Designing a nanobody against an SRPBCC domain-containing protein

The nanobody covers a mixed surface on its target, an SRPBCC domain-containing protein from Oscillatoriales: an acidic strand beside a hydrophobic patch formed by neighbouring strands and a helix. All structures and binding effects here, however believable, are computed rather than measured.

Target: MTSLYTDIEINVPKQKVWQILFHKQQWKYWNTFLFDCDSTLRFEQGKEVFLSLRRLPNEEETEFEPLVTQVQPGVCLSWVSSIPGFRSECVFDLQEIGVGRTKYVHKHSYSGMLSRVFLPFIREDELRGIKRMAWELKRYAEGF

Starting nanobody: EVQLVESGGGLVQAGGSLRLSCVASGITLSLIYLAWYRQPPGNERDWVATIELFFRKYADSVKGRFTVSRDNAKNTLYLQMNSLEPEDTATYYCWDKFQKIWGQGTLVTVSS

Co-folded model of the target and the binder:
Amino acid sequence: MTSLYTDIEINVPKQKVWQILFHKQQWKYWNTFLFDCDSTLRFEQGKEVFLSLRRLPNEEETEFEPLVTQVQPGVCLSWVSSIPGFRSECVFDLQEIGVGRTKYVHKHSYSGMLSRVFLPFIREDELRGIKRMAWELKRYAEGF
Amino acid sequence: EVQLVESGGGLVQAGGSLRLSCVASGITLSLIYLAWYRQPPGNERDWVATIELFFRKYADSVKGRFTVSRDNAKNTLYLQMNSLEPEDTATYYCWDKFQKIWGQGTLVTVSS
């Protein structure tokens, strides 16, 4: 029951933020945390996608195949990854907080008995990665 | 007590494939931080691939050709090696990062 999260205000409408987030094949142009490994797979509830991540910018890409659990256009995208004894849930939430202003939330939740043993070794770098992605999304969406 | 035993090595022609196995004894699915290393003759041990939880990483020299996987029911780590090259010749070892133990190794020889 441990979670990591970040939020950031992005000064564009949530529909624009959603389009940038949802089009994973375009992540390579702005995102240094998450990468698409197979553009033929789409975010669809109940299906896996093939992704990789870099928690730190100079790190090698680490591949994984999460199962998409929610696709609510303009609102929420979520997925899970698991092995026996350890489960990770990733949730992206978008909230309109004013005209042309979006609150972007990126949350990772961890559960299972093995999470107490292994999470301390990855927690700090994972938090750095999700914060880095949030800032990069803001910069890209706002046209910086 | 945990032991790791590699198998599946042998002689193979360049361009061929082999699948290595590493069977763990004495522990359960907690072998979630496992890696493959290889030691070419007369050289130091080099990292090849890692499986950590549900994540996989590969050395640049093997990316796209080698695939690491785990069968939890058999307590076994696999290394599928495709498009083998003579420079892949080495003794291959599995490594448990959590227990800090090595297997005894299995020799792979790739001939041209």
């Amino acid at each position: 029951m441990t979670s990591l999260y970040t939020d950031i205000e992005i000064n564009v409408p949530k529909q624009k933020v959603w389009q940038i987030l949802f089009h994973k094949q375009q992540w390579k142009y702005w995102n240094t945390f998450l990468f698409d490994c197979d553009s033929t797979l789409r975010f669809e509830q109940g299906k896996e996608v093939f992704l990789s991540l870099r928690r730190l910018p100079n790190e090698e890409e680490t591949e994984f195949e999460p199962l998409v659990t929610q696709v609510q256009p303009g609102v929420c995208l979520s997925w899970v990854s698991s092995i026996p004894g350890f489960r990770s849930e990733c949730v992206f939430d978008l909230q309109e907080i004013g005209v042309g202003r979006t609150k972007y939330v990126h949350k990772h939740s961890y559960s299972g008995m093995l999470s107490r043993v292994f999470l301390p070794f990855i927690r700090e770098d994972e938090l750095r990665g999700i914060k880095r992605m949030a800032w990069e999304l803001k910069r890209y969406a706002e046209g910086f | 007590e945990v032991q790791l035993v590699e198998s599946g090595g042998g002689l193979v022609q360049a361009g061929g494939s082999l699948r290595l196995s590493c069977v763990a004894s004495g522990i359960t699915l907690s072998l979630i931080y496992l890696a493959w290393y290889r030691q070419p003759p007369g050289n130091e041990r080099d990292w090849v691939a890692t499986i950590e939880l549900f994540f996989r990483k590969y050395a640049d020299s093997v990316k796209g050709r080698f695939t690491v996987s785990r069968d939890n029911a058999k307590n076994t780590l696999y290394l599928q090696m495709n498009s083998l090259e003579p420079e892949d010749t080495a003794t291959y070892y599995c490594w448990d990062k959590f227990q800090k133990i090595w297997g005894q190794g299995t020799l792979v020889t790739v001939s041209s």

Numbering is sequential along each chain, not by an antibody scheme. The binder's CDR2 loop supplies most starting contacts, flanked by CDR1 and CDR3. Each mutant is made from the baseline, the best design so far, and compared with it.

1. What follows from mutating binder Phe55 to Leu, Arg56 to Thr and Tyr58 to Phe, all in CDR2? Result: Predicted affinity falls sharply. In the baseline, Phe55 rests against target Leu53, Thr62 and Phe64, and Tyr58 against target Glu63. Arg56 forms a backbone hydrogen bond with target Glu63 and a salt bridge with Glu65. The mutant cannot be placed reliably, but losing that positive charge and the ring at 55 may contribute.

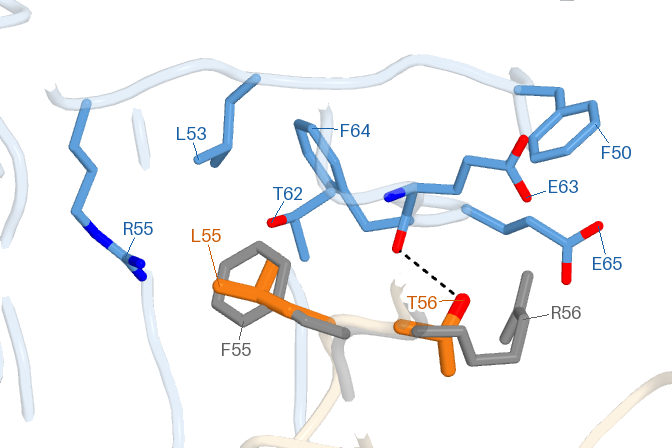
Phe55 to Leu and Arg56 to Thr, with old side chains gray, new ones orange, and target residues, including Thr62, Phe64 and Glu65, blue. Here and below, any dashes link polar atoms that lie close in one sampled model; the description keeps to bonds found in a majority of the models.

2. How does the binder fare with Lys57 to Arg and Tyr58 to Trp? Result: The pair is predicted to be very harmful. The original residues lie against target Thr62 and Glu63, respectively, and no dependable pose emerges for their replacements. Arginine preserves the charge, so the bulkier tryptophan is a reasonable suspect.

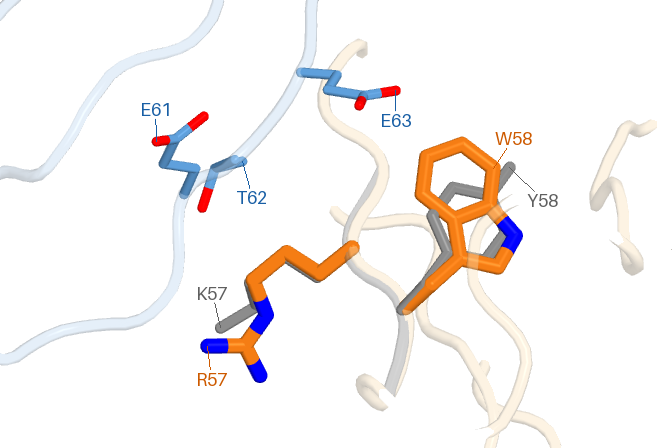
Lys57 to Arg and Tyr58 to Trp beside target Glu61, Thr62 and Glu63.

3. What about binder Tyr33 to Asn, Phe54 to Trp and Tyr58 to Glu? Result: These are predicted to impair binding. Tyr33, in CDR1, has no stable contact, whereas Phe54 sits against target Ser81, Ser82, Ile83, Phe86 and Ser88. The new geometry is uncertain; tryptophan might crowd that site, and glutamate might repel target Glu63.

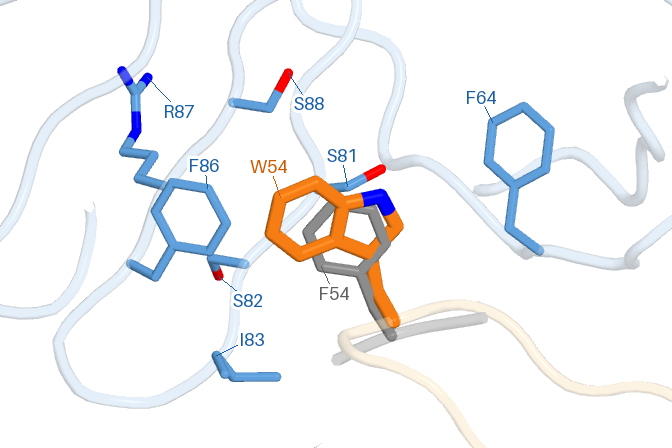
Phe54 to Trp among target Ser81, Ile83 and Phe86.

4. What is the effect of binder Tyr33 to Asp, Leu53 to Asn and Phe98 to Thr? Result: Predicted affinity falls steeply. Leu53 in CDR2 touches target Ile83, Phe86 and Phe118, while Phe98 in CDR3 meets target Val117 and Phe118. Polar replacements probably suit this oily patch poorly, though the mutant yields no trustworthy pose.

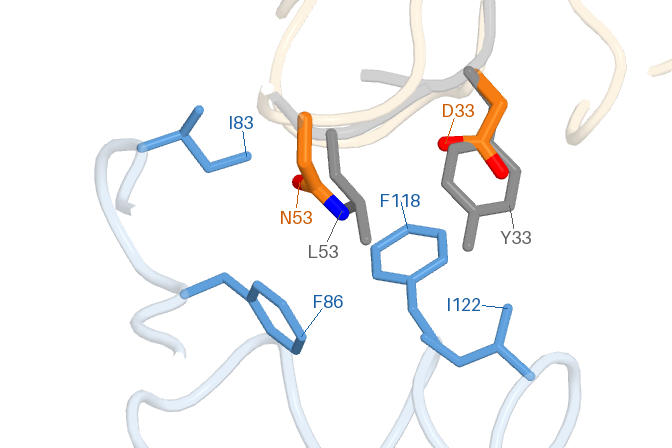
Leu53 to Asn and Tyr33 to Asp, overlaid on the baseline pose near target Ile83, Phe86 and Phe118.

5. How do binder Leu29 to Tyr, Phe55 to Tyr and Lys57 to Arg perform? Result: Predicted affinity rises, and this mutant becomes the baseline. Tyr55 and Arg57 keep their predecessors' partners on the target. In CDR1, Leu29 only grazes target Pro84, Tyr29 finds no lasting contact, and Ile32 loses target Ile83. The CDR2 mutations preserve a ring and a positive charge, but the contacts do not explain the gain.

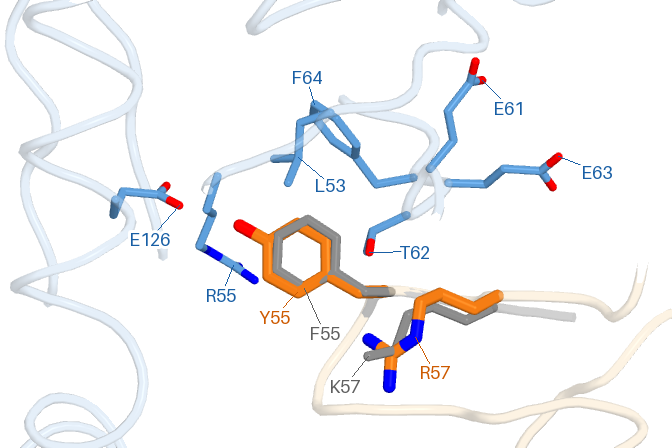
Phe55 to Tyr and Lys57 to Arg beside target Leu53, Thr62 and Phe64.

6. What happens with binder Arg56 to Asn and Phe98 to Trp? Result: Together they are predicted to impair binding severely. Neutral asparagine cannot keep the salt bridge to target Glu65, and tryptophan may not fit where Phe98 now meets target Phe118 and Phe121. Without a reliable pose, either explanation remains possible.

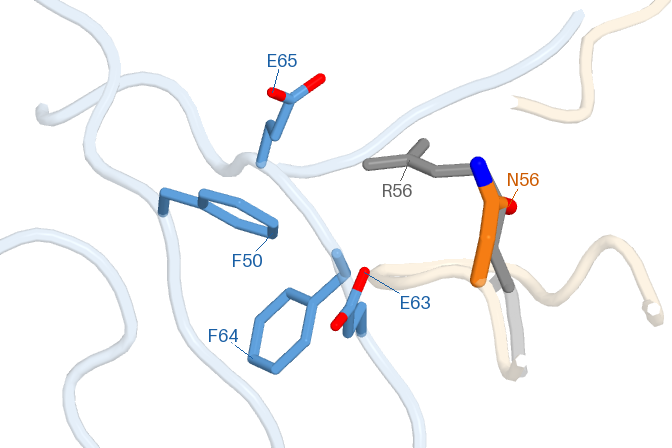
Arg56 to Asn, overlaid on the baseline pose near target Glu63 and Glu65.

7. Do binder Tyr33 to Phe, Phe54 to Lys and Tyr55 to Leu help or hurt? Result: They are predicted to be very harmful. Tyr33 has no firm contact to lose, but lysine would bring charge toward target Ile83 and Phe86, and leucine removes the ring beside target Phe64. These are inferred causes, since the mutant's placement is unresolved.

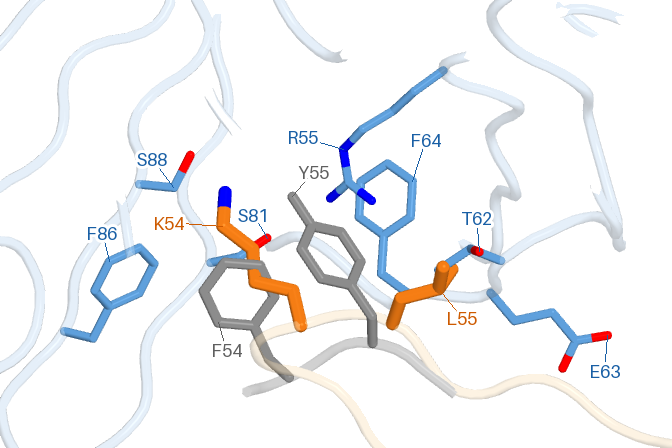
Phe54 to Lys and Tyr55 to Leu, overlaid on the baseline pose near target Phe64 and Phe86.

8. What comes of Tyr29 to Trp and Tyr33 to Lys in the binder's CDR1? Result: Predicted affinity falls. Neither position touches the target consistently before or after, so direct contacts offer no explanation.

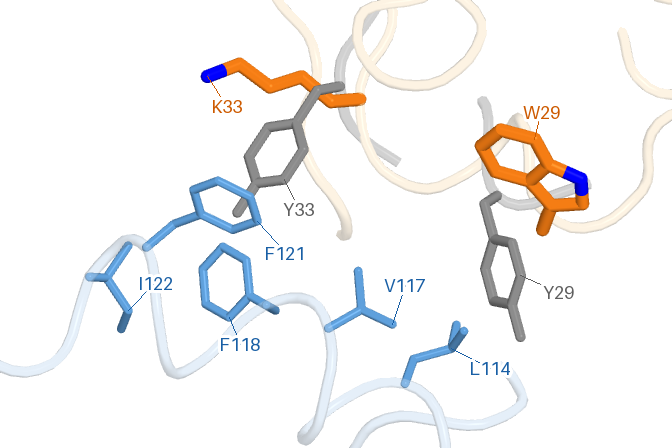
Tyr29 to Trp and Tyr33 to Lys, with target Leu114, Val117 and Phe118.

9. How does the binder respond to Tyr33 to Asp, Leu53 to Val and Arg57 to Lys? Result: A large fall in affinity is predicted, with no convincing pose. Lysine at 57 reaches target Thr62 in the starting design, which shifts suspicion elsewhere. Valine may be too short for target Ile83, Phe86 and Phe118, and aspartate adds charge near that patch.

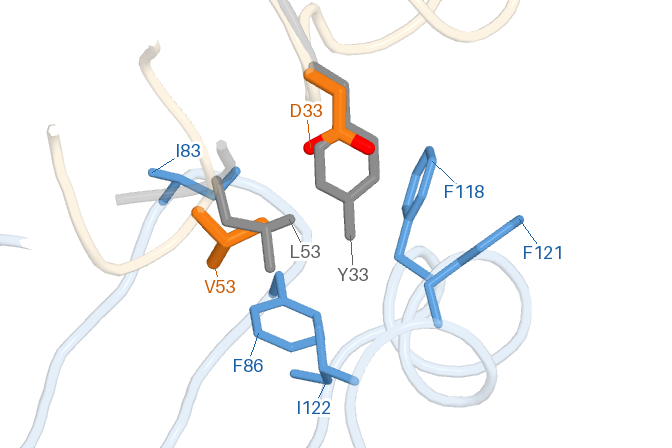
Leu53 to Val and Tyr33 to Asp, overlaid on the baseline pose near target Ile83, Phe86 and Phe118.

10. What follows from binder Phe54 to Val and Gln99 to Asn? Result: The pair is predicted to improve binding and is carried forward. Val54 retains target Ser81, Ser82, Ile83 and Phe86 but loses Ser88; position 99, in CDR3, has no stable contact either way. Binder Leu53 gains target Leu114, and binder Tyr55 exchanges target Leu53 for Phe86. A smaller hydrophobic residue may let CDR2 settle differently, although neither mutation is tested alone.

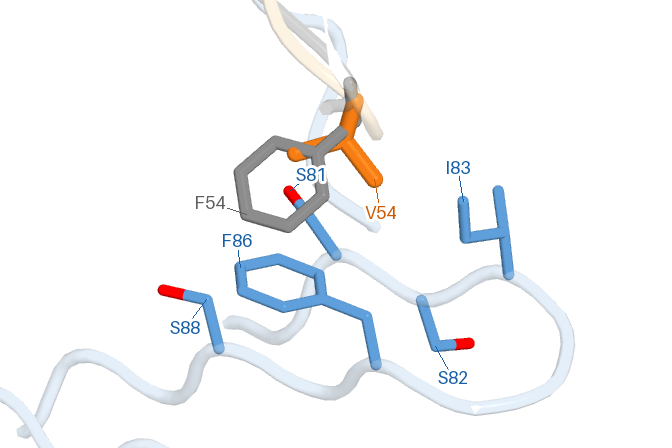
Phe54 to Val among target Ser81, Ser82, Ile83 and Phe86.

11. What about binder Ile32 to Val, Tyr33 to Arg and Tyr58 to Asp? Result: Predicted affinity falls greatly. Val32 keeps target Leu114 and adds Val117, but Arg33 loses the contact that Tyr33 now has with target Val117. Asp58 replaces packing against target Glu63 with a nearby, probably repulsive, negative charge. Binder Tyr55 also loses target Phe86.

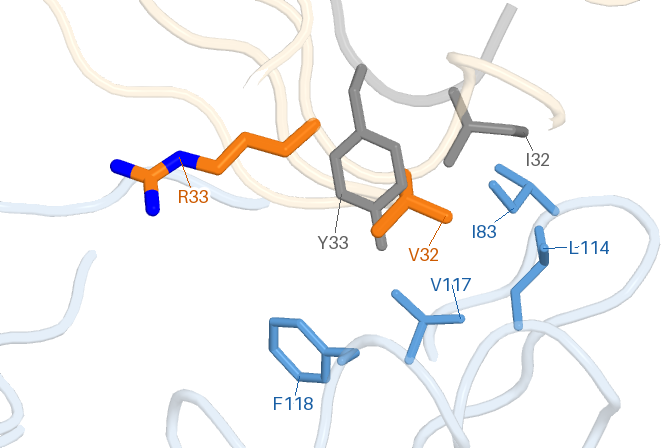
Ile32 to Val and Tyr33 to Arg near target Leu114 and Val117.

12. What is the effect of binder Tyr33 to Leu, Leu53 to Ile and Val54 to Met? Result: The set is predicted to be helpful and joins the baseline. Leu33 keeps target Val117 and adds Phe121, which binder Lys97 now touches too. Ile53 retains target Ile83, Phe86 and Phe118 while losing Leu114. Met54 retains target Ser81, Ser82 and Phe86 while losing Ile83, and binder Tyr58 leaves target Glu63. Better hydrophobic coverage around target Phe121 may outweigh these losses.

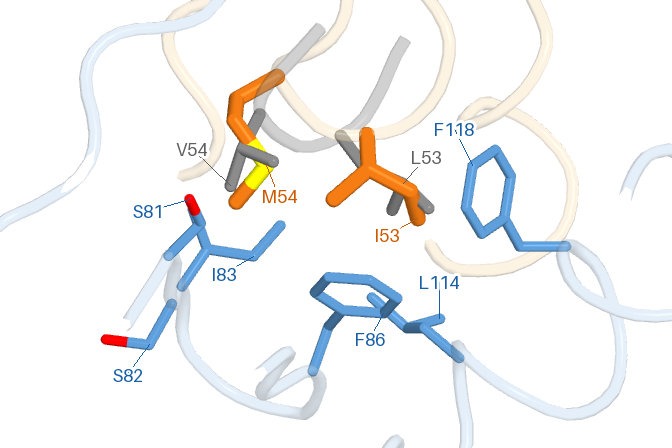
Val54 to Met and Leu53 to Ile beside target Ile83, Phe86 and Phe118.

13. How do binder Leu33 to Tyr, Tyr55 to Asn and Arg56 to Gln perform? Result: They are predicted to impair binding greatly. Leu33 contacts target Val117 and Phe121, and Tyr55 now spans target Thr62, Phe64, Phe86 and Phe118. The new pose is unclear, but asparagine probably cannot fill that aromatic site, and glutamine lacks the charge to pair with target Glu65.

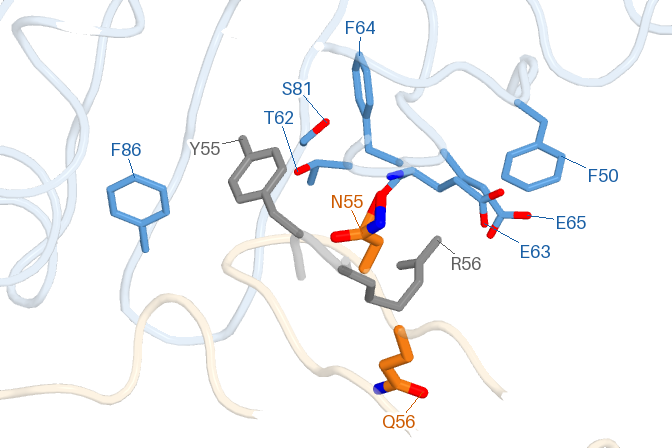
Tyr55 to Asn and Arg56 to Gln near target Phe64, Glu65 and Phe86.

14. What happens with binder Leu33 to Asp and Tyr55 to Phe? Result: Predicted affinity falls sharply, and no reliable pose remains. Phenylalanine keeps the ring that faces target Phe64, so placing a charge against target Val117 and Phe121 seems the likelier problem. The lost hydroxyl could also matter.

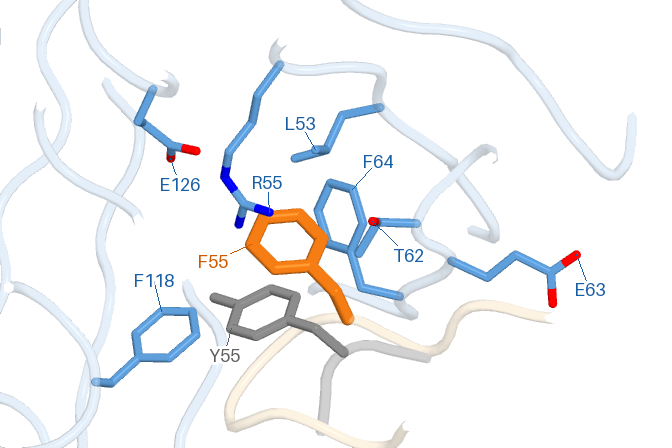
Tyr55 to Phe, overlaid on the baseline pose near target Thr62, Phe64 and Phe118.

15. Do Glu52 to Asp, Ile53 to Trp and Arg56 to Asp in the binder's CDR2 help or hurt? Result: The combination is predicted to be very harmful. Glu52 and Ile53 both touch target Phe118, where aspartate may fall short and tryptophan may crowd. Asp56 would turn attraction to target Glu65 into repulsion, though the mutant's contacts cannot be established.

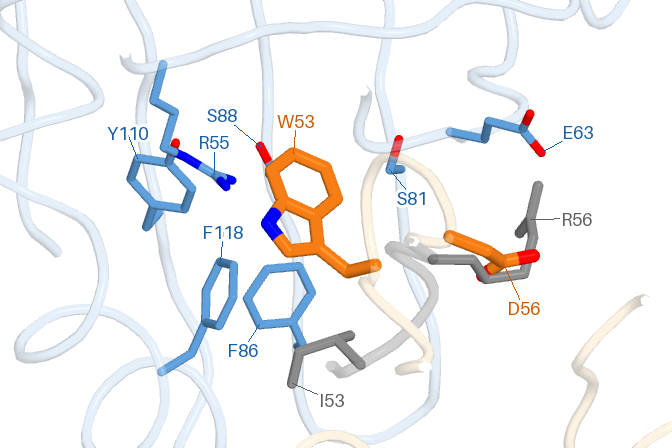
Ile53 to Trp and Arg56 to Asp, with target Glu63, Phe86 and Phe118.

The best design is mutant 12, which builds on mutants 5 and 10 and has far higher predicted affinity than the start. Its new residues are Tyr29, Leu33, Ile53, Met54, Tyr55, Arg57 and Asn99, and its interface is modelled with confidence.

Final nanobody: EVQLVESGGGLVQAGGSLRLSCVASGITYSLILLAWYRQPPGNERDWVATIEIMYRRYADSVKGRFTVSRDNAKNTLYLQMNSLEPEDTATYYCWDKFNKIWGQGTLVTVSS

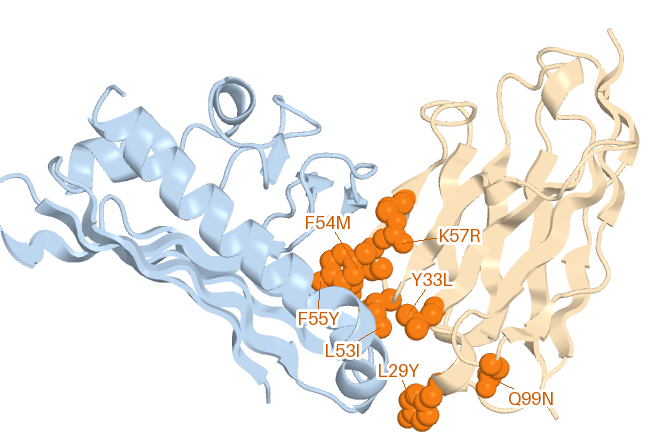
The final complex, with the target pale blue, the binder pale orange and side chains that differ from the start as orange spheres.

The predictions favor an interface carried by binder positions 53 to 57. Medium-sized hydrophobic residues, Ile53 and Met54, suit the patch around target Phe86, and an aromatic Tyr55 lies among target Phe64, Phe86 and Phe118. Positive side chains face the acidic stretch: Arg56 pairs with target Glu65, and Arg57 lies along target Glu60, Glu61 and Thr62, despite the target's nearby Arg55. On the target's helix, Leu114, Val117 and Phe121 favor nonpolar contact, supplied by binder Tyr29, Ile32, Leu33, Phe98 and presumably the carbon chain of Lys97.

In the binder, the predictions disfavor charge at 33 or 54, polar, short or very bulky residues at 53, nonaromatic residues at 55, acids at 58, and replacing Arg56 or Phe98. Every mutant combines mutations, so each of these preferences is an inference.